Scientist: Here is the target, a fungal nuclear transport factor 2: MSDFQAIAVEFVKHYYNTFDTDRASLVGLYRDNSMLTFQGSQHLGAASIAEKLVSLPFQKVQHHYNPPDAQPTANGIIVLVTGQLAVDGDADRPLGFSQAFHLVQDPAGQWFVYNDIFNLVVV
The starting binder, a nanobody: QVQLVESGGGLVQAGGSLRLSCAASGITSDFQNMGWYRQAPGKERELVAGIILSSGRTYYADSVKGRFTISRDNAKNTVYLQMNSLKPEDTAVYYCAAEKRAPFSEFYWGQGTQVTVSS

Folding the sequences together gives this model.
Amino acid sequence: MSDFQAIAVEFVKHYYNTFDTDRASLVGLYRDNSMLTFQGSQHLGAASIAEKLVSLPFQKVQHHYNPPDAQPTANGIIVLVTGQLAVDGDADRPLGFSQAFHLVQDPAGQWFVYNDIFNLVVV
Amino acid sequence: QVQLVESGGGLVQAGGSLRLSCAASGITSDFQNMGWYRQAPGKERELVAGIILSSGRTYYADSVKGRFTISRDNAKNTVYLQMNSLKPEDTAVYYCAAEKRAPFSEFYWGQGTQVTVSS
């Protein structure tokens, strides 16, 4: 039996906990062939992605996400997360977001983010 | 047994240069990156620069781009930070760090080296 849902839940918990405490540390979840699309801009490779994430104009951010949805793919797990985030202590004006991850395993069997698509959601 | 030992810190005047070294031992093939972080009094530790071990690609905080250069000596497992055009704002304890890819990530830290930039 596949445990892809359990992997997705643990990944999302780790991802947003790390993002909200020290997002520079997320660099280890990406590889040279990883791609991030952030609000329409594309960043290829772990180094480029790390630079984008640390450049974001958030001093403090907190993600409040719904339970993730996940499906197995031919080579990994696709994960969809929806929720809200609060920036710089403004919990009265949260921003909606949607984020998709494609998780795959490297040759050593460690899960990494192959694809990452993030958008703020306009209601 | 990962050990990271920083050296090269000191007192320097604004506009000057310093080169930090991080001698690393115990870095195995499951390490993904190494880098430099800094912590000023009363502030949280922040990324300065990093290098992806497999590709040699580098990444920087916006505040140091164009002034600092991270590099690695492949033969010696040593990572360097060349710091040029130093500013008083660069005053901090600088820490070498290495990140291992298991299970998601695990960080190893040196004890730090003080950099003080006087005006």
């Amino acid at each position: 039996m596949s445990d892809f849902q359990a992997i997705a839940v643990e990944f999302v918990k780790h991802y947003y906990n790390t993002f909200d405490t020290d997002r520079a540390s997320l660099v280890g979840l990406y590889r040279d062939n990883s791609m991030l699309t952030f609000q329409g801009s594309q960043h290829l490779g772990a180094a480029s992605i790390a630079e984008k994430l640390v450049s974001l104009p958030f001093q403090k951010v907190q993600h409040h996400y719904n339970p993730p949805d996940a499906q197995p793919t031919a080579n990994g797990i696709i994960v969809l997360v929806t929720g809200q985030l609060a920036v710089d202590g403004d919990a009265d004006r949260p921003l909606g977001f949607s984020q998709a991850f494609h998780l795959v395993q490297d040759p050593a069997g460690q899960w990494f983010v192959y694809n990452d698509i993030f958008n703020l959601v306009v209601v | 047994q990962v050990q990271l030992v920083e050296s090269g810190g000191g007192l320097v005047q604004a506009g000057g240069s310093l080169r930090l070294s991080c001698a690393a031992s115990g870095i195995t093939s499951d390490f993904q990156n190494m880098g430099w972080y800094r912590q000023a009094p009363g502030k949280e530790r922040e990324l300065v620069a990093g290098i992806i071990l497999s590709s040699g690609r580098t990444y920087y905080a916006d505040s140091v781009k164009g002034r600092f250069t991270i590099s690695r000596d492949n033969a010696k497992n040593t990572v360097y930070l060349q710091m040029n055009s130093l500013k008083p704002e660069d005053t901090a304890v600088y820490y070498c760090a290495a990140e291992k890819r298991a299970p998601f990530s695990e960080f190893y830290w040196g004890q730090g080296t003080q950099v003080t930039v006087s005006s």
Where does the one sit on the other?

Colleague: Everything I can tell you about structure and binding here is computed; none of it is measured. Residues are numbered sequentially along each chain. The modelled site has three main parts on the target: a helical patch of I7, E10, F11 and H14, with Q110 and W111 on strands nearby; a helix from A24 to L29, running into the loop Y30, R31 and D32; and another helix with A46, A47, A50, E51 and V54.

On the binder, CDR3 does much of the work. F104 sits against the target's E10, F11, H14 and L29, F107 against S25, and E99 hydrogen-bonds to the backbone of G28. R101 lies against the target's R31, a like charge. In CDR1, Q32 hydrogen-bonds to the backbone of V27 and Y30. In CDR2, Y59 covers V27, A47, A50 and E51, while framework K65 forms a salt bridge with E51.

Scientist: Start with A102V, in CDR3. A102 only grazes the target's Q110. Would you expect this edit to help the binder engage the target?

Colleague: No, it is predicted to hinder engagement, and by a large margin. The model finds no placement it trusts, so V102 has no contacts to read. A102 does so little at the interface that its contacts don't explain the drop. The starting design stays the best design so far.

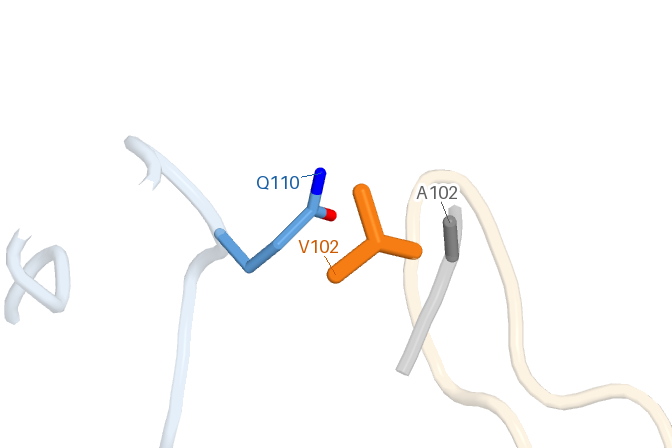
A102V laid onto the earlier design's pose, with the old side chain in gray, the new one in orange and the target's Q110 in blue. In every panel, a dashed line is a polar contact in that particular model; the text goes by what most predictions agree on, which may be fewer bonds.

Scientist: Next, A102V + F107Y. F107, also in CDR3, rests on the target's S25, and tyrosine adds a hydroxyl to that ring. Is this mutant predicted to be an improvement on the best design so far?

Colleague: No, a large step backward. Again the binder can't be placed with confidence, so whether Y107 finds a partner is unknown. A102V alone is predicted to do similar harm, so this mutant says little about F107Y itself.

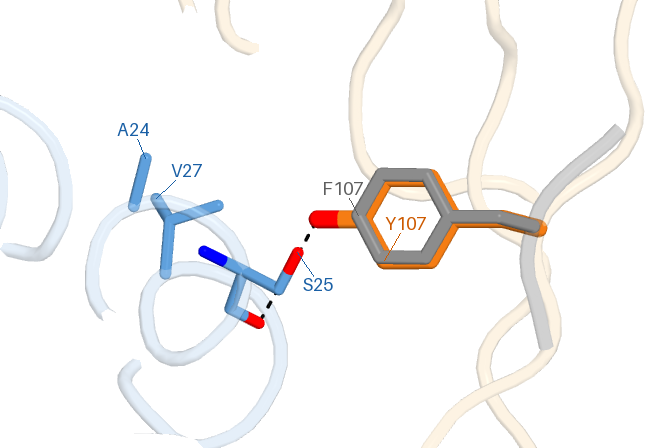
Close-up of F107Y, with the target's A24, S25 and V27.

Scientist: Now three neighbours in CDR3: R101P + A102V + P103R. R101 lies against the target's R31, while A102 and P103 only brush Q110. What does this do to the interaction with the target?

Colleague: It is predicted to tighten it, a plain improvement. P101 still rests on the target's R31, V102 still grazes Q110, and R103 lightly touches H14 and Q110. Elsewhere, binder Q32 moves its hydrogen bond to the backbone of G28, N33 now sits on V27, and E99 keeps contact with G28 but loses its hydrogen bond. One likely contributor is the removal of a positive charge beside R31, though the three edits aren't separated. All three carry forward.

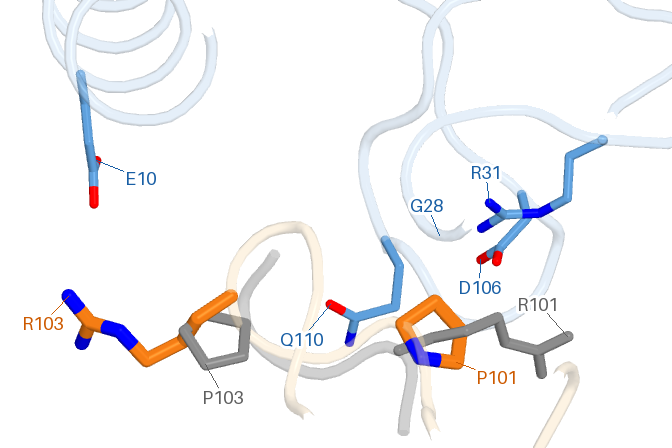
Close-up of R101P and P103R, with the target's E10, G28, R31, D106 and Q110.

Scientist: From that design, take Q32W + P101Y + S105I. Q32 hydrogen-bonds to the backbone of the target's G28, P101 covers R31, and S105 in CDR3 sits against G28. How does this affect how well the binder recognises the target?

Colleague: Recognition is predicted to suffer badly. No reliable pose comes back, so the new contacts are unknown. Q32W swaps a polar amide for a large, mostly nonpolar ring system, which may cost that hydrogen bond, but any of the three edits could be responsible. The best design so far is unchanged.

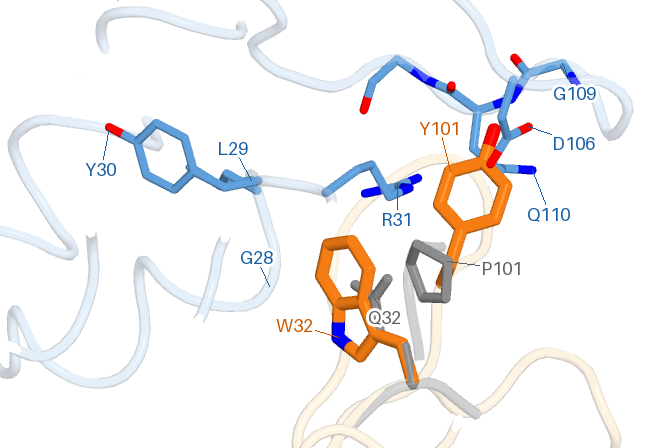
P101Y and Q32W laid onto the earlier design's pose, with the target's G28, L29, Y30, R31, D106, G109, Q110 and W111.

Scientist: Then Q32W + S105Q, leaving P101 alone. The old Q32 and S105 both meet the target's G28, as before. Is this likely to make the binder stickier toward the target?

Colleague: No, it is predicted to be far less sticky. The model can't settle on a binding arrangement. Tryptophan at 32 is again a plausible problem, for its bulk and lost amide, but Q105 is also much larger than serine, and the two aren't tested apart. This mutant is dropped.

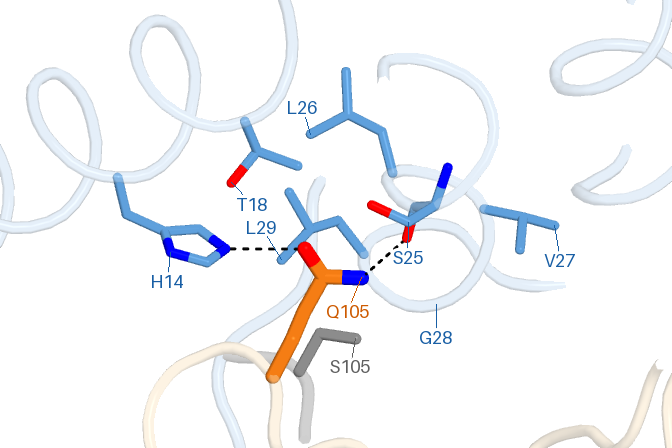
Close-up of S105Q, with the target's H14, T18, S25, L26, V27, G28 and L29.

Scientist: What about N33V + Y59L + R103F? N33 in CDR1 sits on the target's V27, Y59 in CDR2 covers V27, A47, A50 and E51, and R103 grazes H14 and Q110. Would this mutant outcompete the best design so far?

Colleague: No, it is predicted to lose heavily, and there is no trustworthy pose to inspect. Y59 has the broadest contacts of the three, and leucine gives up both its ring and its hydroxyl, so that edit is a reasonable suspect. The mutant doesn't isolate it, though, and the design stays as it was.

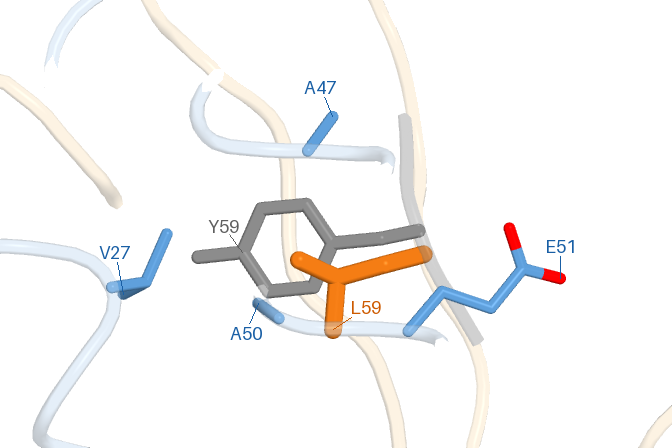
Close-up of Y59L, with the target's V27, A47, A50 and E51.

Scientist: A single edit now: F104L in CDR3. F104 currently packs against the target's E10, F11, H14 and W111. Should leucine there help engagement?

Colleague: No, it is predicted to hinder it severely, with the binding mode itself becoming uncertain. Leucine is still hydrophobic but has no aromatic ring, and F104 sits among the aromatic side chains F11, H14 and W111. Losing that ring is the likely reason, and here no other edit shares the blame. F104 stays.

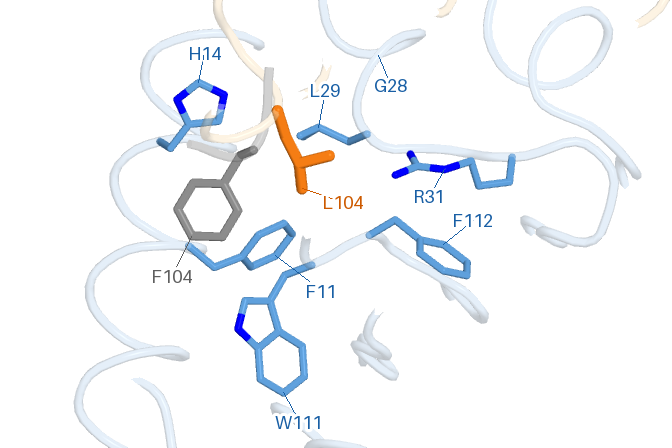
F104L laid onto the earlier design's pose, with the target's F11, H14, G28, L29, R31, W111 and F112.

Scientist: Next, N33F + L53S. N33 sits on the target's V27; L53, in CDR2, has no steady contact with the target. Is the mutant predicted to improve on the best design so far?

Colleague: No, it is a large step backward. No pose is dependable enough to show where F33 or S53 would sit. Phenylalanine is much bulkier than asparagine, but the contacts don't show which edit does the damage. Neither is kept.

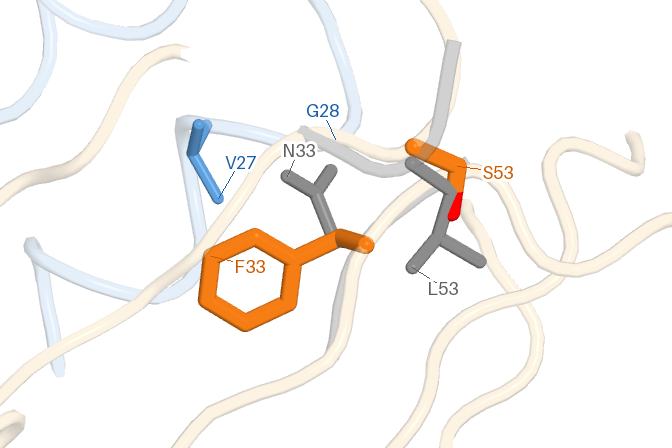
N33F and L53S laid onto the earlier design's pose, with the target's V27 and G28.

Scientist: Consider Q32Y + S105G. Q32 still hydrogen-bonds to the backbone of the target's G28, and S105 still rests on G28. What happens to the interaction?

Colleague: It is predicted to loosen greatly, and the model can't place the binder firmly. Tyrosine can still hydrogen-bond, but it is larger than glutamine and lacks the amide. Glycine removes S105's side chain altogether. Either could matter, so the cause stays open and the best design so far holds.

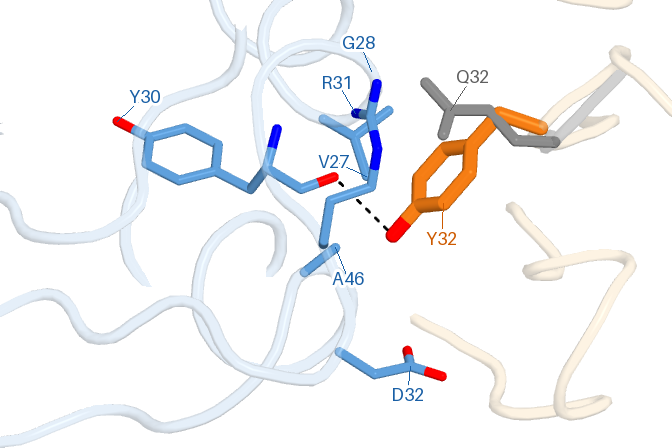
Close-up of Q32Y, with the target's V27, G28, Y30, R31, D32 and A46.

Scientist: How about Y59W + P101V + R103K? Y59 covers the target's V27, A47, A50 and E51, P101 lies on R31, and R103 lightly touches H14 and Q110. The new residues keep a ring at 59 and a positive charge at 103. Does recognition improve?

Colleague: No, it is predicted to suffer badly, again without a confident binding pose. Keeping an aromatic ring at 59 isn't enough to rescue this mutant. Tryptophan is larger than tyrosine and lacks its hydroxyl, which may matter, but P101V and R103K cloud the picture. Nothing carries forward.

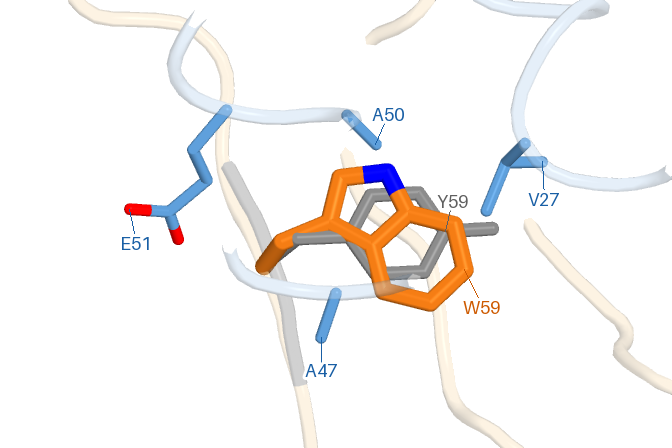
Y59W laid onto the earlier design's pose, with the target's V27, A47, A50 and E51.

Scientist: Another single edit, E99K in CDR3. E99 rests on the target's G28. Is lysine likely to make the binder stickier?

Colleague: No, it is predicted to be much less sticky, and K99's contacts can't be read because the pose is unreliable. Lysine reverses the charge and is longer, so it probably doesn't suit this spot by G28. With only one edit, the effect belongs to position 99. E99 remains for now.

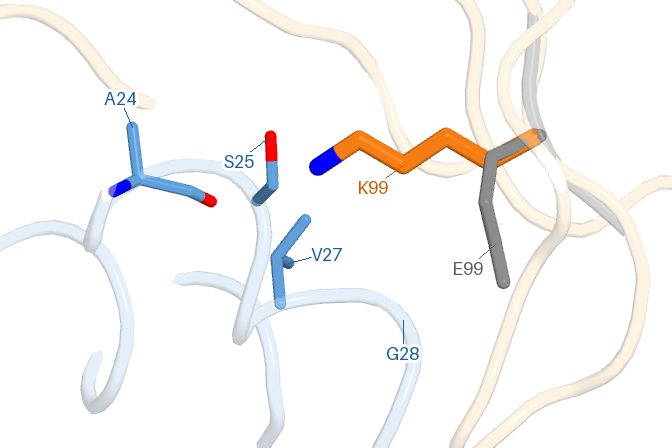
E99K laid onto the earlier design's pose, with the target's A24, S25, V27 and G28.

Scientist: At the same position, try E99N, which is shorter and uncharged. The old E99 still sits on the target's G28. Would this mutant outcompete the best design so far?

Colleague: Yes, it is predicted to, by a plain margin. N99 itself touches G28 only lightly, so the gain doesn't come from a stronger contact there. Instead, Q32 now hydrogen-bonds to the backbone of the target's V27 and Y30 rather than G28, and I52 in CDR2 reaches A46, while N33 lets go of V27. A small, neutral side chain may simply fit better here. N99 carries forward.

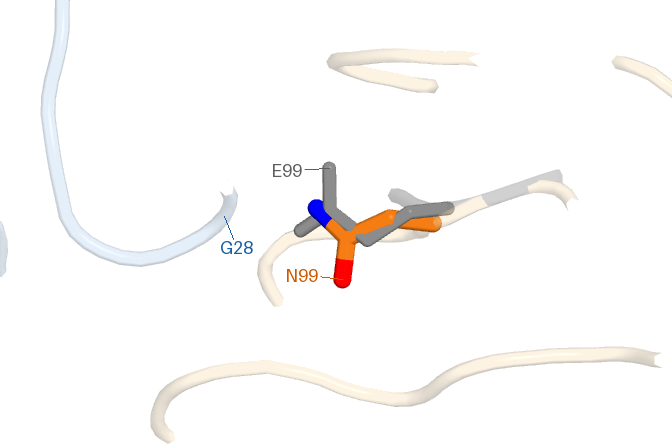
Close-up of E99N, with the target's G28.

Scientist: Now L53S alone, in CDR2. L53 still makes no steady contact with the target. Should the edit help engagement?

Colleague: No, it is predicted to hinder it strongly, leaving no pose worth trusting. Direct contacts don't explain this, because L53 has none to lose. The edit does trade a hydrophobic side chain for a small polar one, so an indirect effect on the loop is possible. L53 stays.

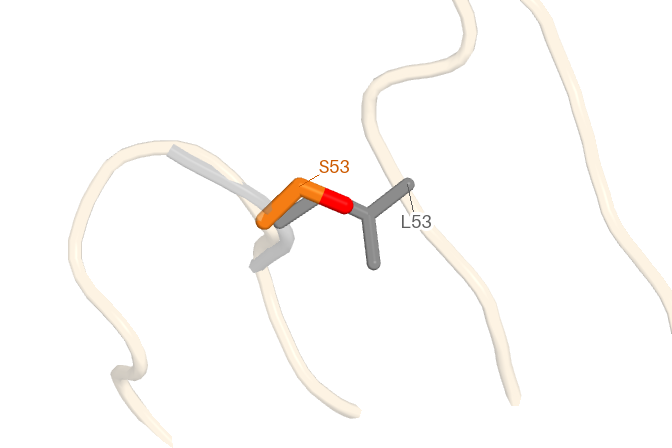
L53S laid onto the earlier design's pose; no target residue is close enough to be drawn.

Scientist: Next is T58N + R103H + F107V. T58 in CDR2 grazes the target's A47 and E51. R103 now has a salt bridge with E10 and a backbone hydrogen bond to Q110, and F107 rests on S25. Is this an improvement on the best design so far?

Colleague: No, it is predicted to be a step backward, a plain one. This time there is a pose to read. N58 touches the same residues as T58, H103 only brushes Q110, and V107 has no steady contact. F104 gains L29 but gives up W111. Losing the salt bridge with E10 and the contact with S25 likely both count, in proportions the mutant can't reveal. The old residues stay.

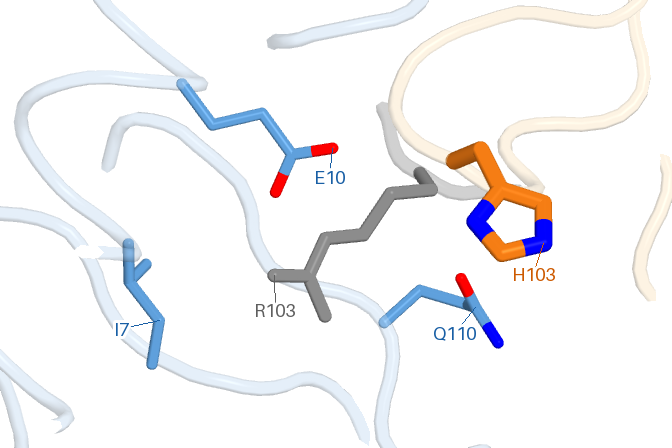
Close-up of R103H, with the target's I7, E10 and Q110.

Scientist: Then N99Q + F104V, both in CDR3. N99 lightly touches the target's G28, and F104 packs on E10, F11, H14 and W111. What does this do to the interaction?

Colleague: It is predicted to loosen it greatly. Q99 gains a hydrogen bond to the backbone of the target's S25, binder D62 reaches the target's S55, and K65 packs on E51. V104, however, barely meets H14. Losing the large aromatic side chain at 104 is the likely main cost, in line with F104L, though N99Q isn't tested alone. Both edits are dropped.

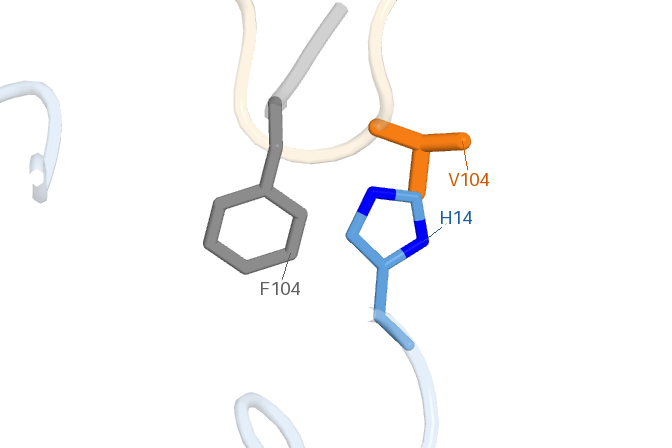
Close-up of F104V, with the old binder laid onto the new pose and the target's H14.

Scientist: And F31I + F107Y? F31 in CDR1 has no steady contact with the target, while F107 rests on S25. How does recognition change?

Colleague: It is predicted to improve, by a plain margin. I31 still touches nothing steadily. Y107 stays on the target's S25 and adds hydrogen bonds to the backbone of S25 and G28. N99 also hydrogen-bonds to G28's backbone, F104 reaches I7, and S105 hydrogen-bonds to H14. Tyrosine's added hydroxyl is the likely help, but F31I can't be ruled out as a contributor. Both edits carry forward.

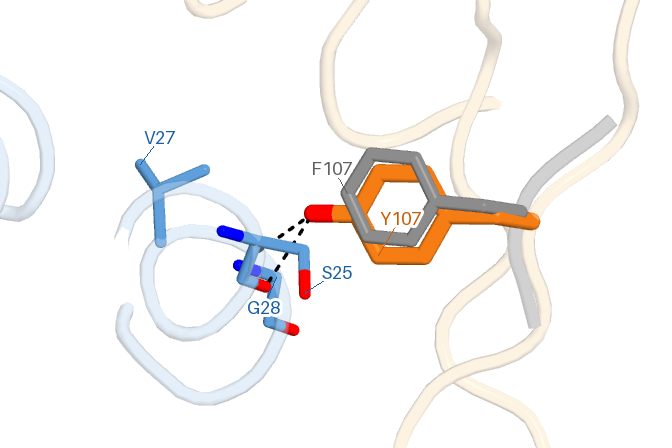
Close-up of F107Y, with the target's S25, V27 and G28.

Scientist: So which design comes out on top?

Colleague: This last one, with F31I, E99N, R101P, A102V, P103R and F107Y relative to the start. It is predicted to be far better than the starting design, with a confident modelled interface: QVQLVESGGGLVQAGGSLRLSCAASGITSDIQNMGWYRQAPGKERELVAGIILSSGRTYYADSVKGRFTISRDNAKNTVYLQMNSLKPEDTAVYYCAANKPVRFSEYYWGQGTQVTVSS

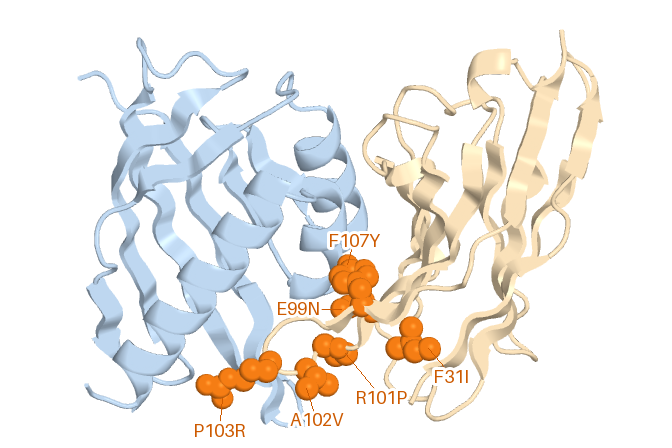
The whole final complex, with the target in pale blue, the binder in pale orange and the side chains that differ from the start as orange spheres.

Scientist: What does this target want from a binder, then?

Colleague: The predictions favor a large aromatic side chain at 104, set among the target's I7, E10, F11, H14 and W111. Leucine alone fails there, and valine fails alongside another edit. At 99, beside G28, they favor a small, neutral, polar residue: asparagine beats glutamate, and lysine does badly.

Next to the target's E10, arginine at 103 looks useful for its salt bridge. Every replacement tried there does worse, though always in company. At 107, tyrosine looks best, able to rest on S25 and hydrogen-bond to the backbone nearby, but it succeeds only together with F31I and fails beside A102V in the starting design.

Keep Q32 for its hydrogen bonds to the target's backbone, and Y59 for its broad cover of V27, A47, A50 and E51. Large aromatics at 32 and either leucine or tryptophan at 59 appear only in losing mutants, never alone, so that advice is tentative. The same goes for leaving S105 as it is.

Near the target's R31, proline at 101 seems a better choice than another positive charge, though that swap is never isolated either. Avoid serine at 53 even though L53 touches nothing. And treat valine at 102 as dependent on its neighbours: alone it is predicted to do great harm, yet it sits comfortably in the best design beside P101 and R103.